# Editing a minibinder against a Spirochaetia isomerase

The target is 1-(5-phosphoribosyl)-5-[(5-phosphoribosylamino)methylideneamino] imidazole-4-carboxamide isomerase from Spirochaetia.

Target sequence: MNRTKIIPAIDLLGGRVVRLHQGNYAESTVYEDRPSAPVERFLESGVRRIHVVDLDAARSGDRSINQKARDEIVSAARESAELQLGGGIRDLDTVRQVLGSGFDRAILGTAAVKDPDFLKEALENFSERIIVGVDARDGIVRVSGWEEASSLQTMDYFETLEQMRVNEVIYTNIATDGTLAGPPVEEISEILNRFRFRLIASGGISSLEDVKKLLDLEQSRLSGIITGKAVYEGRLDLKSAVKLSGN

Starting binder: GSYDVYEIAEKIFEDFEDKDFSLYVFFNLFRDVEITSKEELKDFFKLVVKYLGDEELFENIDEVFSKL

Co-folded model of the target and the binder:
């Protein structure tokens, strides 16, 4: 039985895990004291898959800045949860390093859009361990180093990824207003109906009701739901979400 | 039309050398954040710009928001 996993997110910045508090951002950048702490809390909630983003590697390609934090996350999750890592993965040697360091999956974003030959090589060598991340707004793919005037349609890119036999895609619909409007359930349903790859939904998920809307699609290829700041801010009870999904 | 977070972010980071990276950082930090006022959104942008190290734009954010 394929069950949708609840996948909380960890953002790494400047060697630390970022945790933002609602309400007073002028005074309230908060970092975790230990990178392992959120992992421990997620595991206690029954989480079996964790999404990690290395924002410094995404910026500069410098994977050394967050190396210690990544290692602590891997150690804390060992044998209890699958780990997926995105940010700055631009060539096959980096994919090999990521997968060799204890991450179960490498997430390719901008590099996959810009360098299809790299994506092909990554898939040939690592197959199921490659996730393609697709960030989009208004049906247009967004990439680092890409202007808004891009003509790359999200659905066309999904067709390309399916033809290349990509197994799993993270789809992030970029928020368009100052309040969360919930996940784009109809769009996610359309993607799941048209394509055979597994889909991880990201963005707009701020409550247990949002999780339920996605689970109510009853699609076995909805492999995951990424949750972020709503968990840290207490709007989404992670244990309840895991119980609702059965994962 | 109306202002939205993506259009505001495009405007604020328009002059950054690393505009697309700034948007990437912003939206990864913004994922699932709930903002209840324009002032709170402005404070969130100030936080991200301060992290990116652009003191000149940090000082000009109030002006950018006044035009939105």
């Amino acid at each position: 039985m394929n069950r949708t996993k609840i996948i909380p997110a960890i953002d790494l910045l400047g060697g630390r895990v970022v945790r933002l508090h609602q309400g007073n951002y002028a005074e309230s950048t908060v970092y975790e004291d230990r990178p392992s702490a959120p992992v421990e809390r997620f595991l206690e909630s029954g989480v079996r898959r964790i999404h990690v983003v290395d924002l410094d590697a995404a910026r500069s390609g410098d994977r050394s800045i967050n190396q210690k934090a990544r290692d602590e996350i891997v150690s804390a999750a060992r044998e209890s949860a699958e780990l997926q890592l995105g940010g700055g993965i631009r060539d096959l040697d980096t994919v090999r390093q990521v997968l060799g360091s204890g991450f179960d999956r490498a997430i390719l974003g901008t590099a996959a859009v810009k360098d299809p030959d790299f994506l092909k090589e990554a898939l040939e060598n690592f197959s199921e361990r490659i996730i393609v991340g697709v960030d989009a707004r208004d049906g247009i793919v967004r990439v680092s180093g890409w202007e808004e005037a891009s003509s790359l349609q999200t659905m066309d890119y999904f067709e390309t990824l399916e033809q290349m036999r990509v197994n799993e895609v993270i789809y992030t619909n970029i928020a368009t207003d100052g309040t969360l409007a919930g996940p784009p359930v109809e769009e996610i349903s359309e993607i799941l109906n048209r394509f055979r790859f597994r889909l991880i939904a990201s963005g707009g998920i701020s409550s247990l009701e949002d999780v339920k809307k996605l689970l109510d699609l009853e699609q076995s290829r909805l492999s995951g739901i990424i949750t972020g700041k709503a968990v840290y801010e207490g709007r989404l009870d992670l244990k309840s979400a895991v119980k609702l999904s059965g994962n | 039309g109306s202002y939205d977070v993506y259009e505001i972010a495009e405007k604020i980071f328009e002059d950054f050398e690393d505009k697309d990276f700034s948007l990437y950082v912003f939206f990864n930090l913004f994922r699932d954040v709930e903002i209840t006022s324009k002032e709170e959104l402005k404070d969130f942008f100030k936080l991200v710009v301060k992290y990116l190290g652009d003191e000149e734009l940090f000082e000009n954010i109030d002006e950018v928001f006044s035009k939105l």

All structures and outcomes here are computational predictions, not measurements.

## Y6A

Binder Tyr6, in helix 1, rests against target Arg137 and Arg142 and hydrogen-bonds to the latter. Basically, Y6A pushes predicted binding downward, so the starting design remains the reference. The variant cannot be placed reliably on the target, probably because a methyl group cannot replace the ring's broad packing surface.

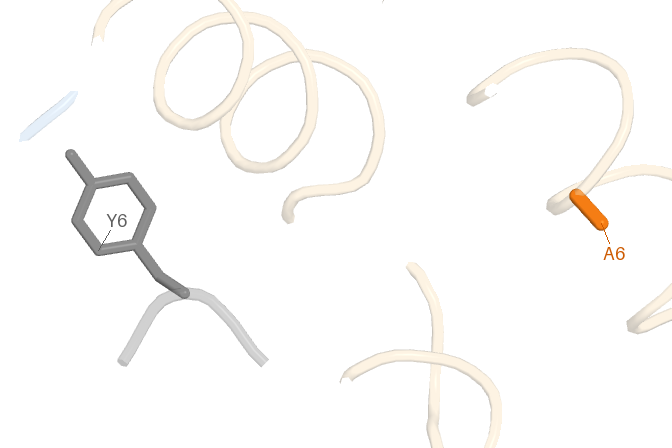
Y6A is shown without target residues; in the close-ups, old side chains are gray, new ones orange and target residues blue. Here and below, any dashes link polar atoms that lie close in one sampled model; the description keeps to bonds found in a majority of the models.

## Y24E

Binder Tyr24, in helix 2, lies against target Leu55 and Ala58. Think of Y24E as a predicted downgrade to binding, and the reference stays. No dependable bound structure emerges. A carboxylate is presumably costly to bury against these nonpolar side chains.

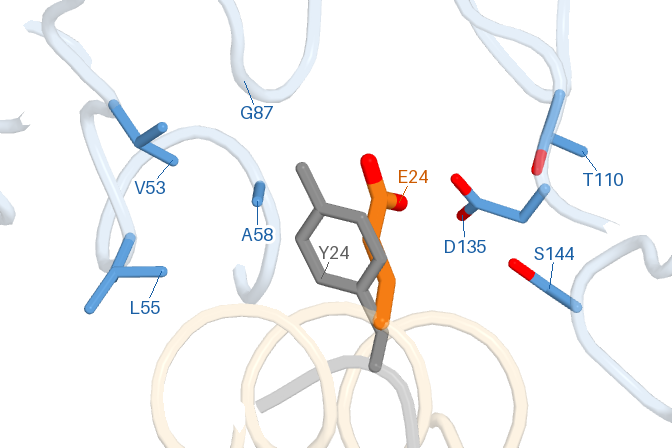
Y24E with target residues including Val53, Leu55 and Ala58.

## E17D, E34G and L47F

Binder Glu17, in helix 2, has no steady target contact. Loop residue Glu34 forms a salt bridge with target Arg235 and a backbone hydrogen bond to target Gln22, while Leu47, in helix 3, touches target Tyr25. What this variant does to predicted binding is improve it, and it becomes the reference.

Asp17 remains uninvolved, and Gly34 keeps only the backbone bond. Phe47 reaches target Leu20 and Val30 as well as Tyr25. The larger ring plausibly fills this hydrophobic patch better, although the three edits share the credit.

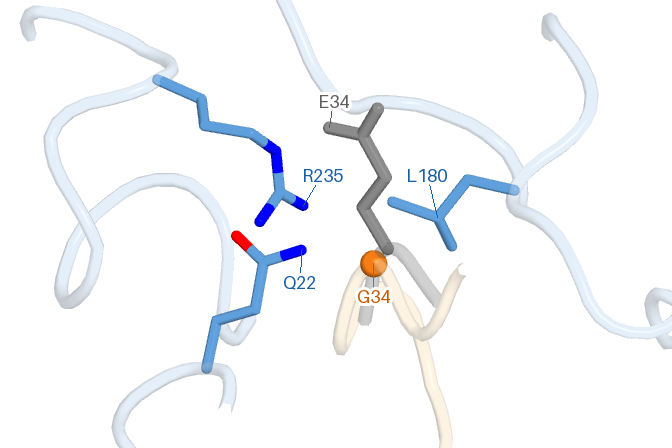
E34G with target Gln22, Leu180 and Arg235.

## T36V

Binder Thr36, in a loop, only grazes target Gln22, and valine swaps its hydroxyl for a methyl. In the prediction, the T36V variant looks like a far worse binder than the reference, and it is dropped. Its position on the target becomes uncertain, a large effect that the faint original contact does not explain.

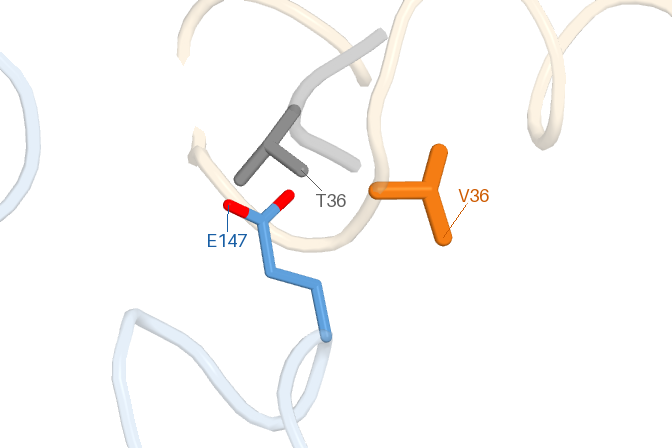
T36V with target Glu147, the old binder overlaid on the new pose.

## Y6E, D18E and V25A

Binder Tyr6 leans on target Arg137. In helix 2, Asp18 forms a salt bridge with target Arg59, and Val25 brushes target Leu55 and Arg59. Basically, these edits push predicted binding sharply downward, and none is kept.

No reliable complex is found. Losing the ring at position 6 is a likely contributor, given Y6A, but the other edits may also matter.

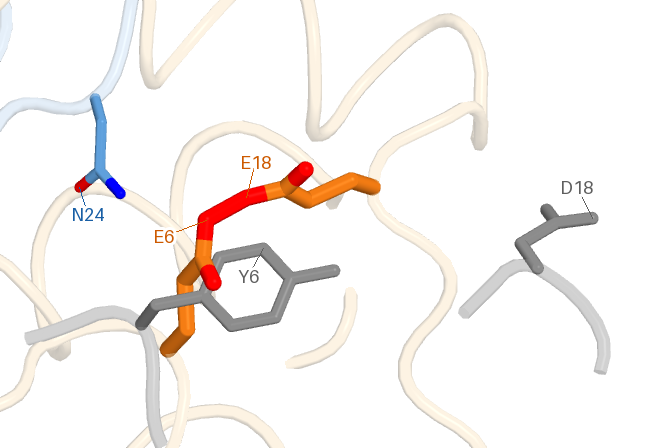
Y6E and D18E with target Asn24, the old binder overlaid on the new pose.

## I35D

Binder Ile35, in a loop, makes light contact with target Tyr25 and Gly178. Think of I35D as a neutral edit for predicted binding, leaving the reference unchanged.

Asp35 instead skims target Thr179 and Leu180. Elsewhere, binder Tyr24 gains packing against target Leu55, while binder Val5 and Gly34 lose backbone hydrogen bonds. The gains and losses may roughly cancel.

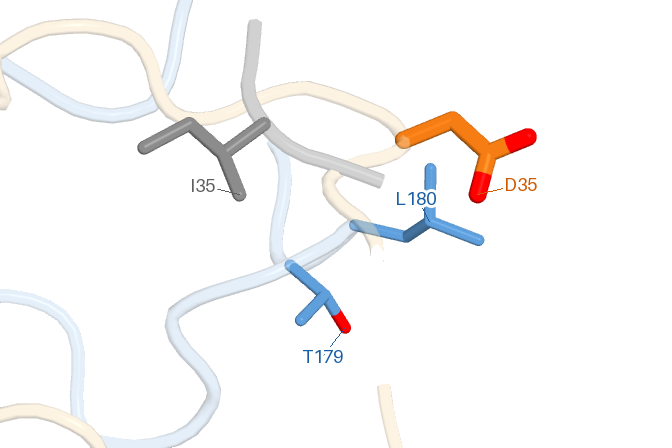
I35D with target Thr179 and Leu180, the old binder overlaid on the new pose.

## N28E

Binder Asn28, in helix 2, sits against target Leu55. What N28E does to computed binding is essentially nothing, so asparagine stays. Glu28 touches both Val53 and Leu55 of the target but approaches its negatively charged Asp11. Repulsion may offset the added packing.

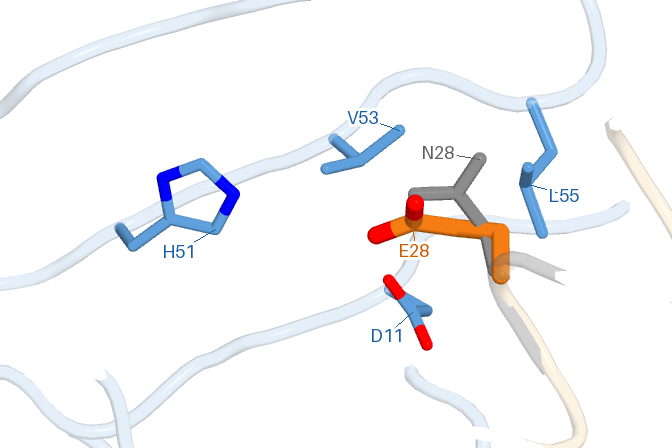
N28E with target Asp11, His51, Val53 and Leu55.

## V5E, Y6F and D43E

In helix 1, binder Val5 shares a backbone hydrogen bond with target Thr176, and Tyr6 contacts target Arg137. Binder Asp43, in helix 3, just reaches target Tyr25. As modelled, this variant looks like neither a better nor a worse binder than the reference, and it is set aside.

Glu5 has no steady contact, and Glu43 remains marginal. Phe6 settles against target Trp146 and Ile174, suggesting that the ring matters more than the hydroxyl, though the accompanying edits could mask a cost.

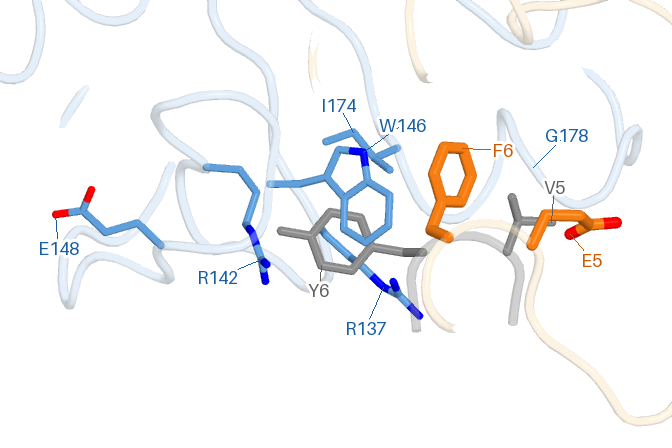
Y6F and V5E with target residues including Arg137, Trp146 and Ile174.

## F27N, I35Y and K67E

Binder Phe27, in helix 2, presses on target Ile174. Binder Ile35 grazes target Tyr25 and Gly178, and Lys67, in binder helix 4, has no steady contact. Basically, the trio pushes predicted binding strongly upward, and the variant becomes the reference.

Asn27 only brushes target Trp146 and Ile174. Tyr35 lies against target Gly178, their backbones hydrogen-bonded, and Glu67 remains uninvolved. Binder Tyr24, Leu29 and Phe30 gain contacts with target Leu55, Asp11 and Leu20, respectively, while a few other contacts disappear. Helix 2 and the following loop may sit better, but no edit can be credited alone.

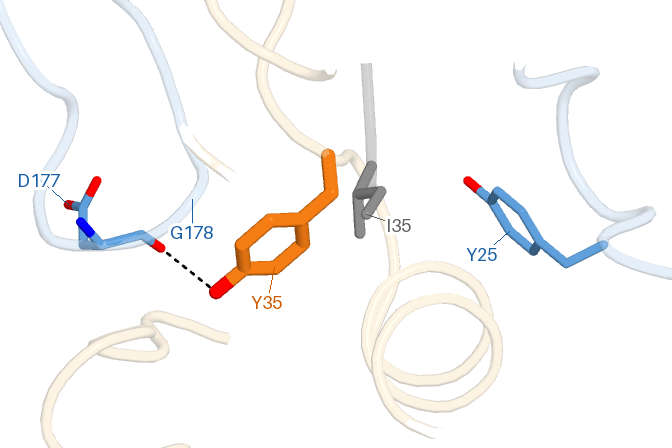
I35Y with target Tyr25, Asp177 and Gly178.

## G34E

Binder Gly34 lightly touches target Gly178 and Leu180, and this edit restores the loop's original glutamate. Think of G34E as a downgrade to expected binding, so glycine stays.

Glu34 makes only glancing contacts, including target Ser206 and Arg235, and does not recover its salt bridge. Binder Tyr6 also loses contact with target Ile174. Glycine's small size and backbone freedom may help the loop fit.

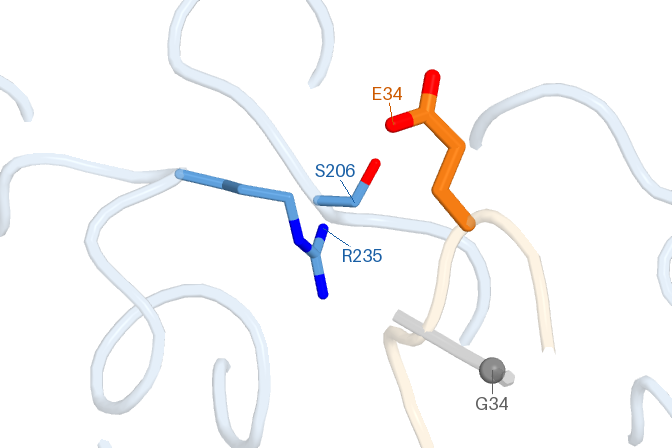
G34E with target Ser206 and Arg235, the old binder overlaid on the new pose.

## Y3S

Binder Tyr3, in the N-terminal loop, hydrogen-bonds backbone to backbone with target Asp177. What Y3S does to predicted binding is reduce it greatly, and the reference stands.

Ser3 merely skims target Asp177 and Gly178. Despite some new contacts, binder Tyr6, Asp18 and Tyr24 lose their hold on target Trp146, Arg59 and Leu55, respectively. Serine has the same backbone groups, so the tyrosine side chain may act by positioning the chain.

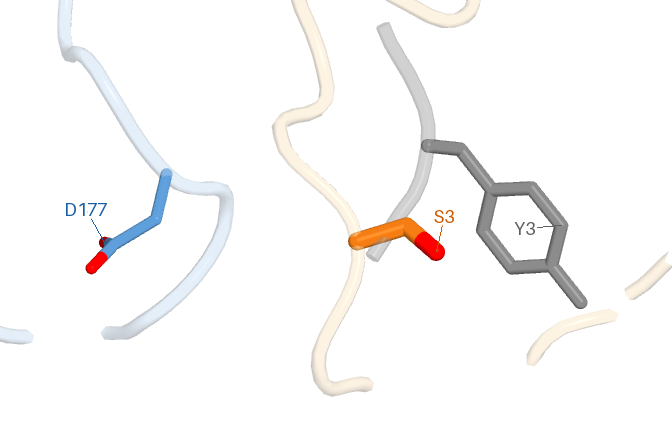
Y3S with target Asp177.

## S22A

Binder Ser22, in helix 2, has no steady target contact, and alanine removes its hydroxyl. The S22A variant looks like a much worse binder than the reference in the prediction, and it is discarded.

Ala22 likewise has no steady partner. Among several shifts elsewhere, binder Asp18 loses its salt bridge to target Arg59, and binder Val25 and Phe30 lose packing. An indirect effect on helix 2 is possible, but local contacts give no explanation.

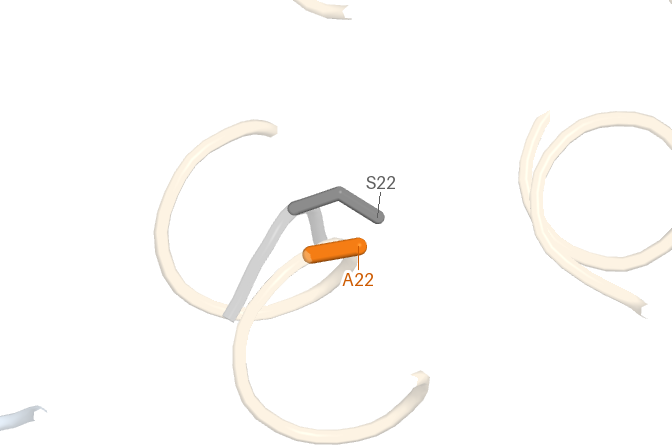
S22A, with no target residue near enough to be drawn.

## S2R, F21Y and Y24F

Binder Ser2, in the N-terminal loop, grazes target Asp177. In helix 2, Phe21 contacts target Leu13 and Arg59, while Tyr24 contacts target Leu55 and Ala58. Basically, these edits push computed binding downward, and none is carried forward.

Arg2 gains a salt bridge to target Asp177. Tyr21 trades target Leu13 for a hydrogen bond to the target's Leu55 backbone, and Phe24 keeps both partners. Binder Val25 and Asp32 lose packing against target Leu55 and Lys229. The new polar bonds may not repay the lost packing, though the responsible edit is unknown.

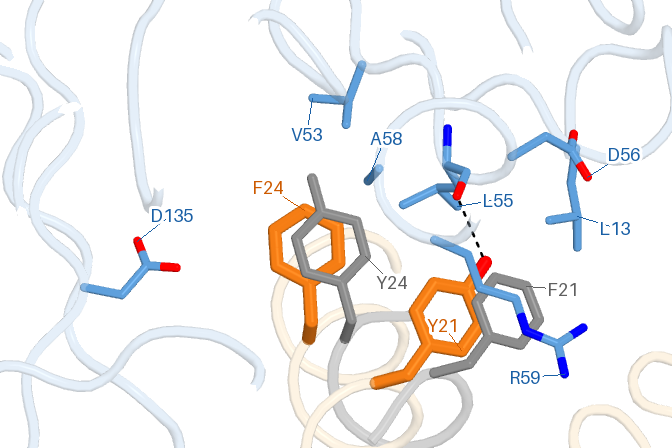
Y24F and F21Y with target residues including Leu13, Leu55, Ala58 and Arg59.

## T36V beside Tyr35

Binder Thr36 now follows a tyrosine in its loop and has no steady target contact. Think of T36V here as an upgrade to predicted binding, making this variant the reference.

Val36 nestles against target Gly178 and forms a backbone hydrogen bond with it. In helix 3, binder Glu40 gains contact with target Gln22, and binder Phe44 and Phe47 with target Leu20. The same edit is strongly unfavorable without F27N, I35Y and K67E, so those edits probably change how this loop meets the target.

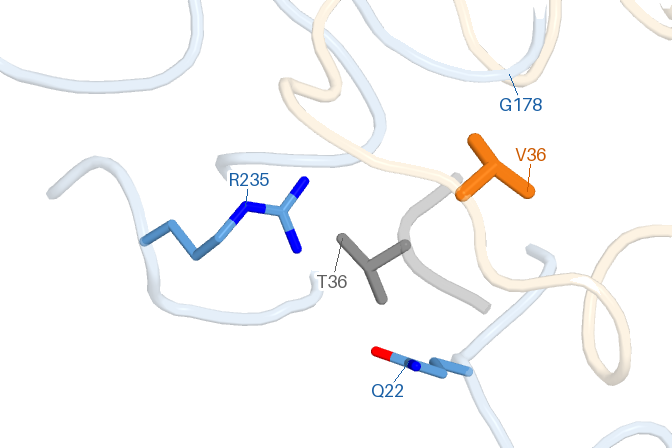
T36V with target Gln22, Gly178 and Arg235.

## S2N, D4Y and L29R

In the N-terminal loop, binder Ser2 rests on target Asp177, and Asp4 brushes target Thr176. Binder Leu29, in helix 2, contacts target Asp11, Val18 and Leu20. What this variant does to modelled binding is reduce it sharply, so the reference is retained.

Asn2 makes only faint contacts, while Tyr4 lies against target Thr176 and Asp177. Arg29 keeps leucine's partners and adds a salt bridge to target Asp11, but binder Phe30 and Phe44 lose target Leu20. A long, charged side chain may disrupt this hydrophobic cluster, although L29R is not tested alone.

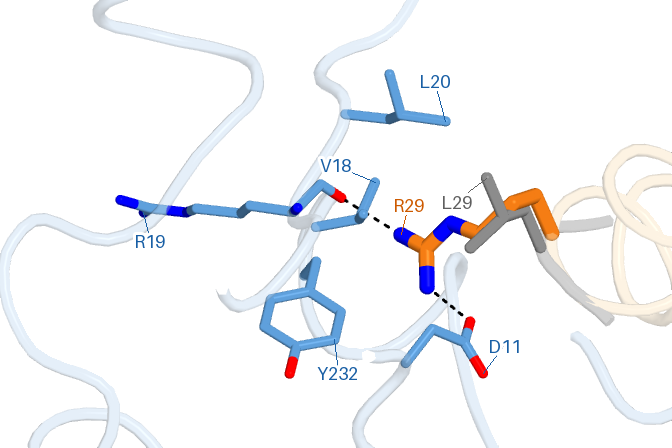
L29R with target residues including Asp11, Val18 and Leu20.

## What the predictions favor

The best design carries E17D, F27N, E34G, I35Y, T36V, L47F and K67E. Its interface is confidently modelled, and it is predicted to bind far better than the start.

Final binder: GSYDVYEIAEKIFEDFDDKDFSLYVFNNLFRDVGYVSKEELKDFFKFVVKYLGDEELFENIDEVFSEL

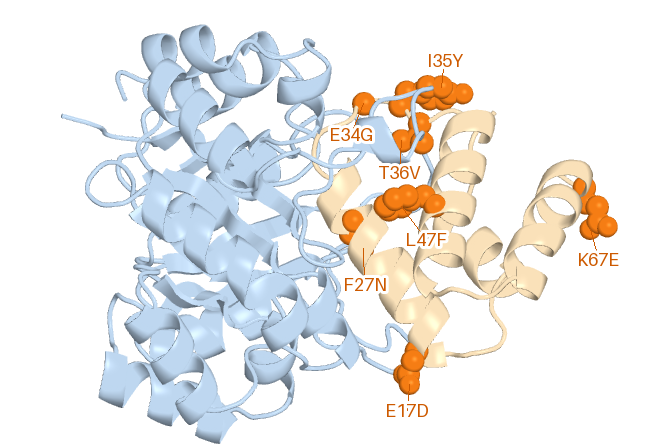
The final complex, with the target pale blue, the binder pale orange and side chains that differ from the start as orange spheres.

The predictions favor aromatic rings at binder position 6, against target Arg137, Trp146 and Ile174, and at position 24, against target Val53, Leu55 and Ala58. Nonpolar binder side chains at 29, 30, 44 and 47 surround target Leu20. Binder Asp18, Arg31 and Glu40 supply charges complementary to target Arg59, Asp11 and Lys229, respectively.

In the central loop, binder Asp32 hydrogen-bonds to the target backbone from Gly228 to Ala230. Glycine at 34 and valine at 36 are favored in the final context, where they pair with the backbone of target Leu180 and Gly178. Binder Tyr3 and Ser22 are worth keeping, although neither is a main contact in the final complex.

The predictions disfavor removing the ring at 6, placing glutamate at 24 or 34 and, more tentatively, trading hydrophobic packing for salt bridges.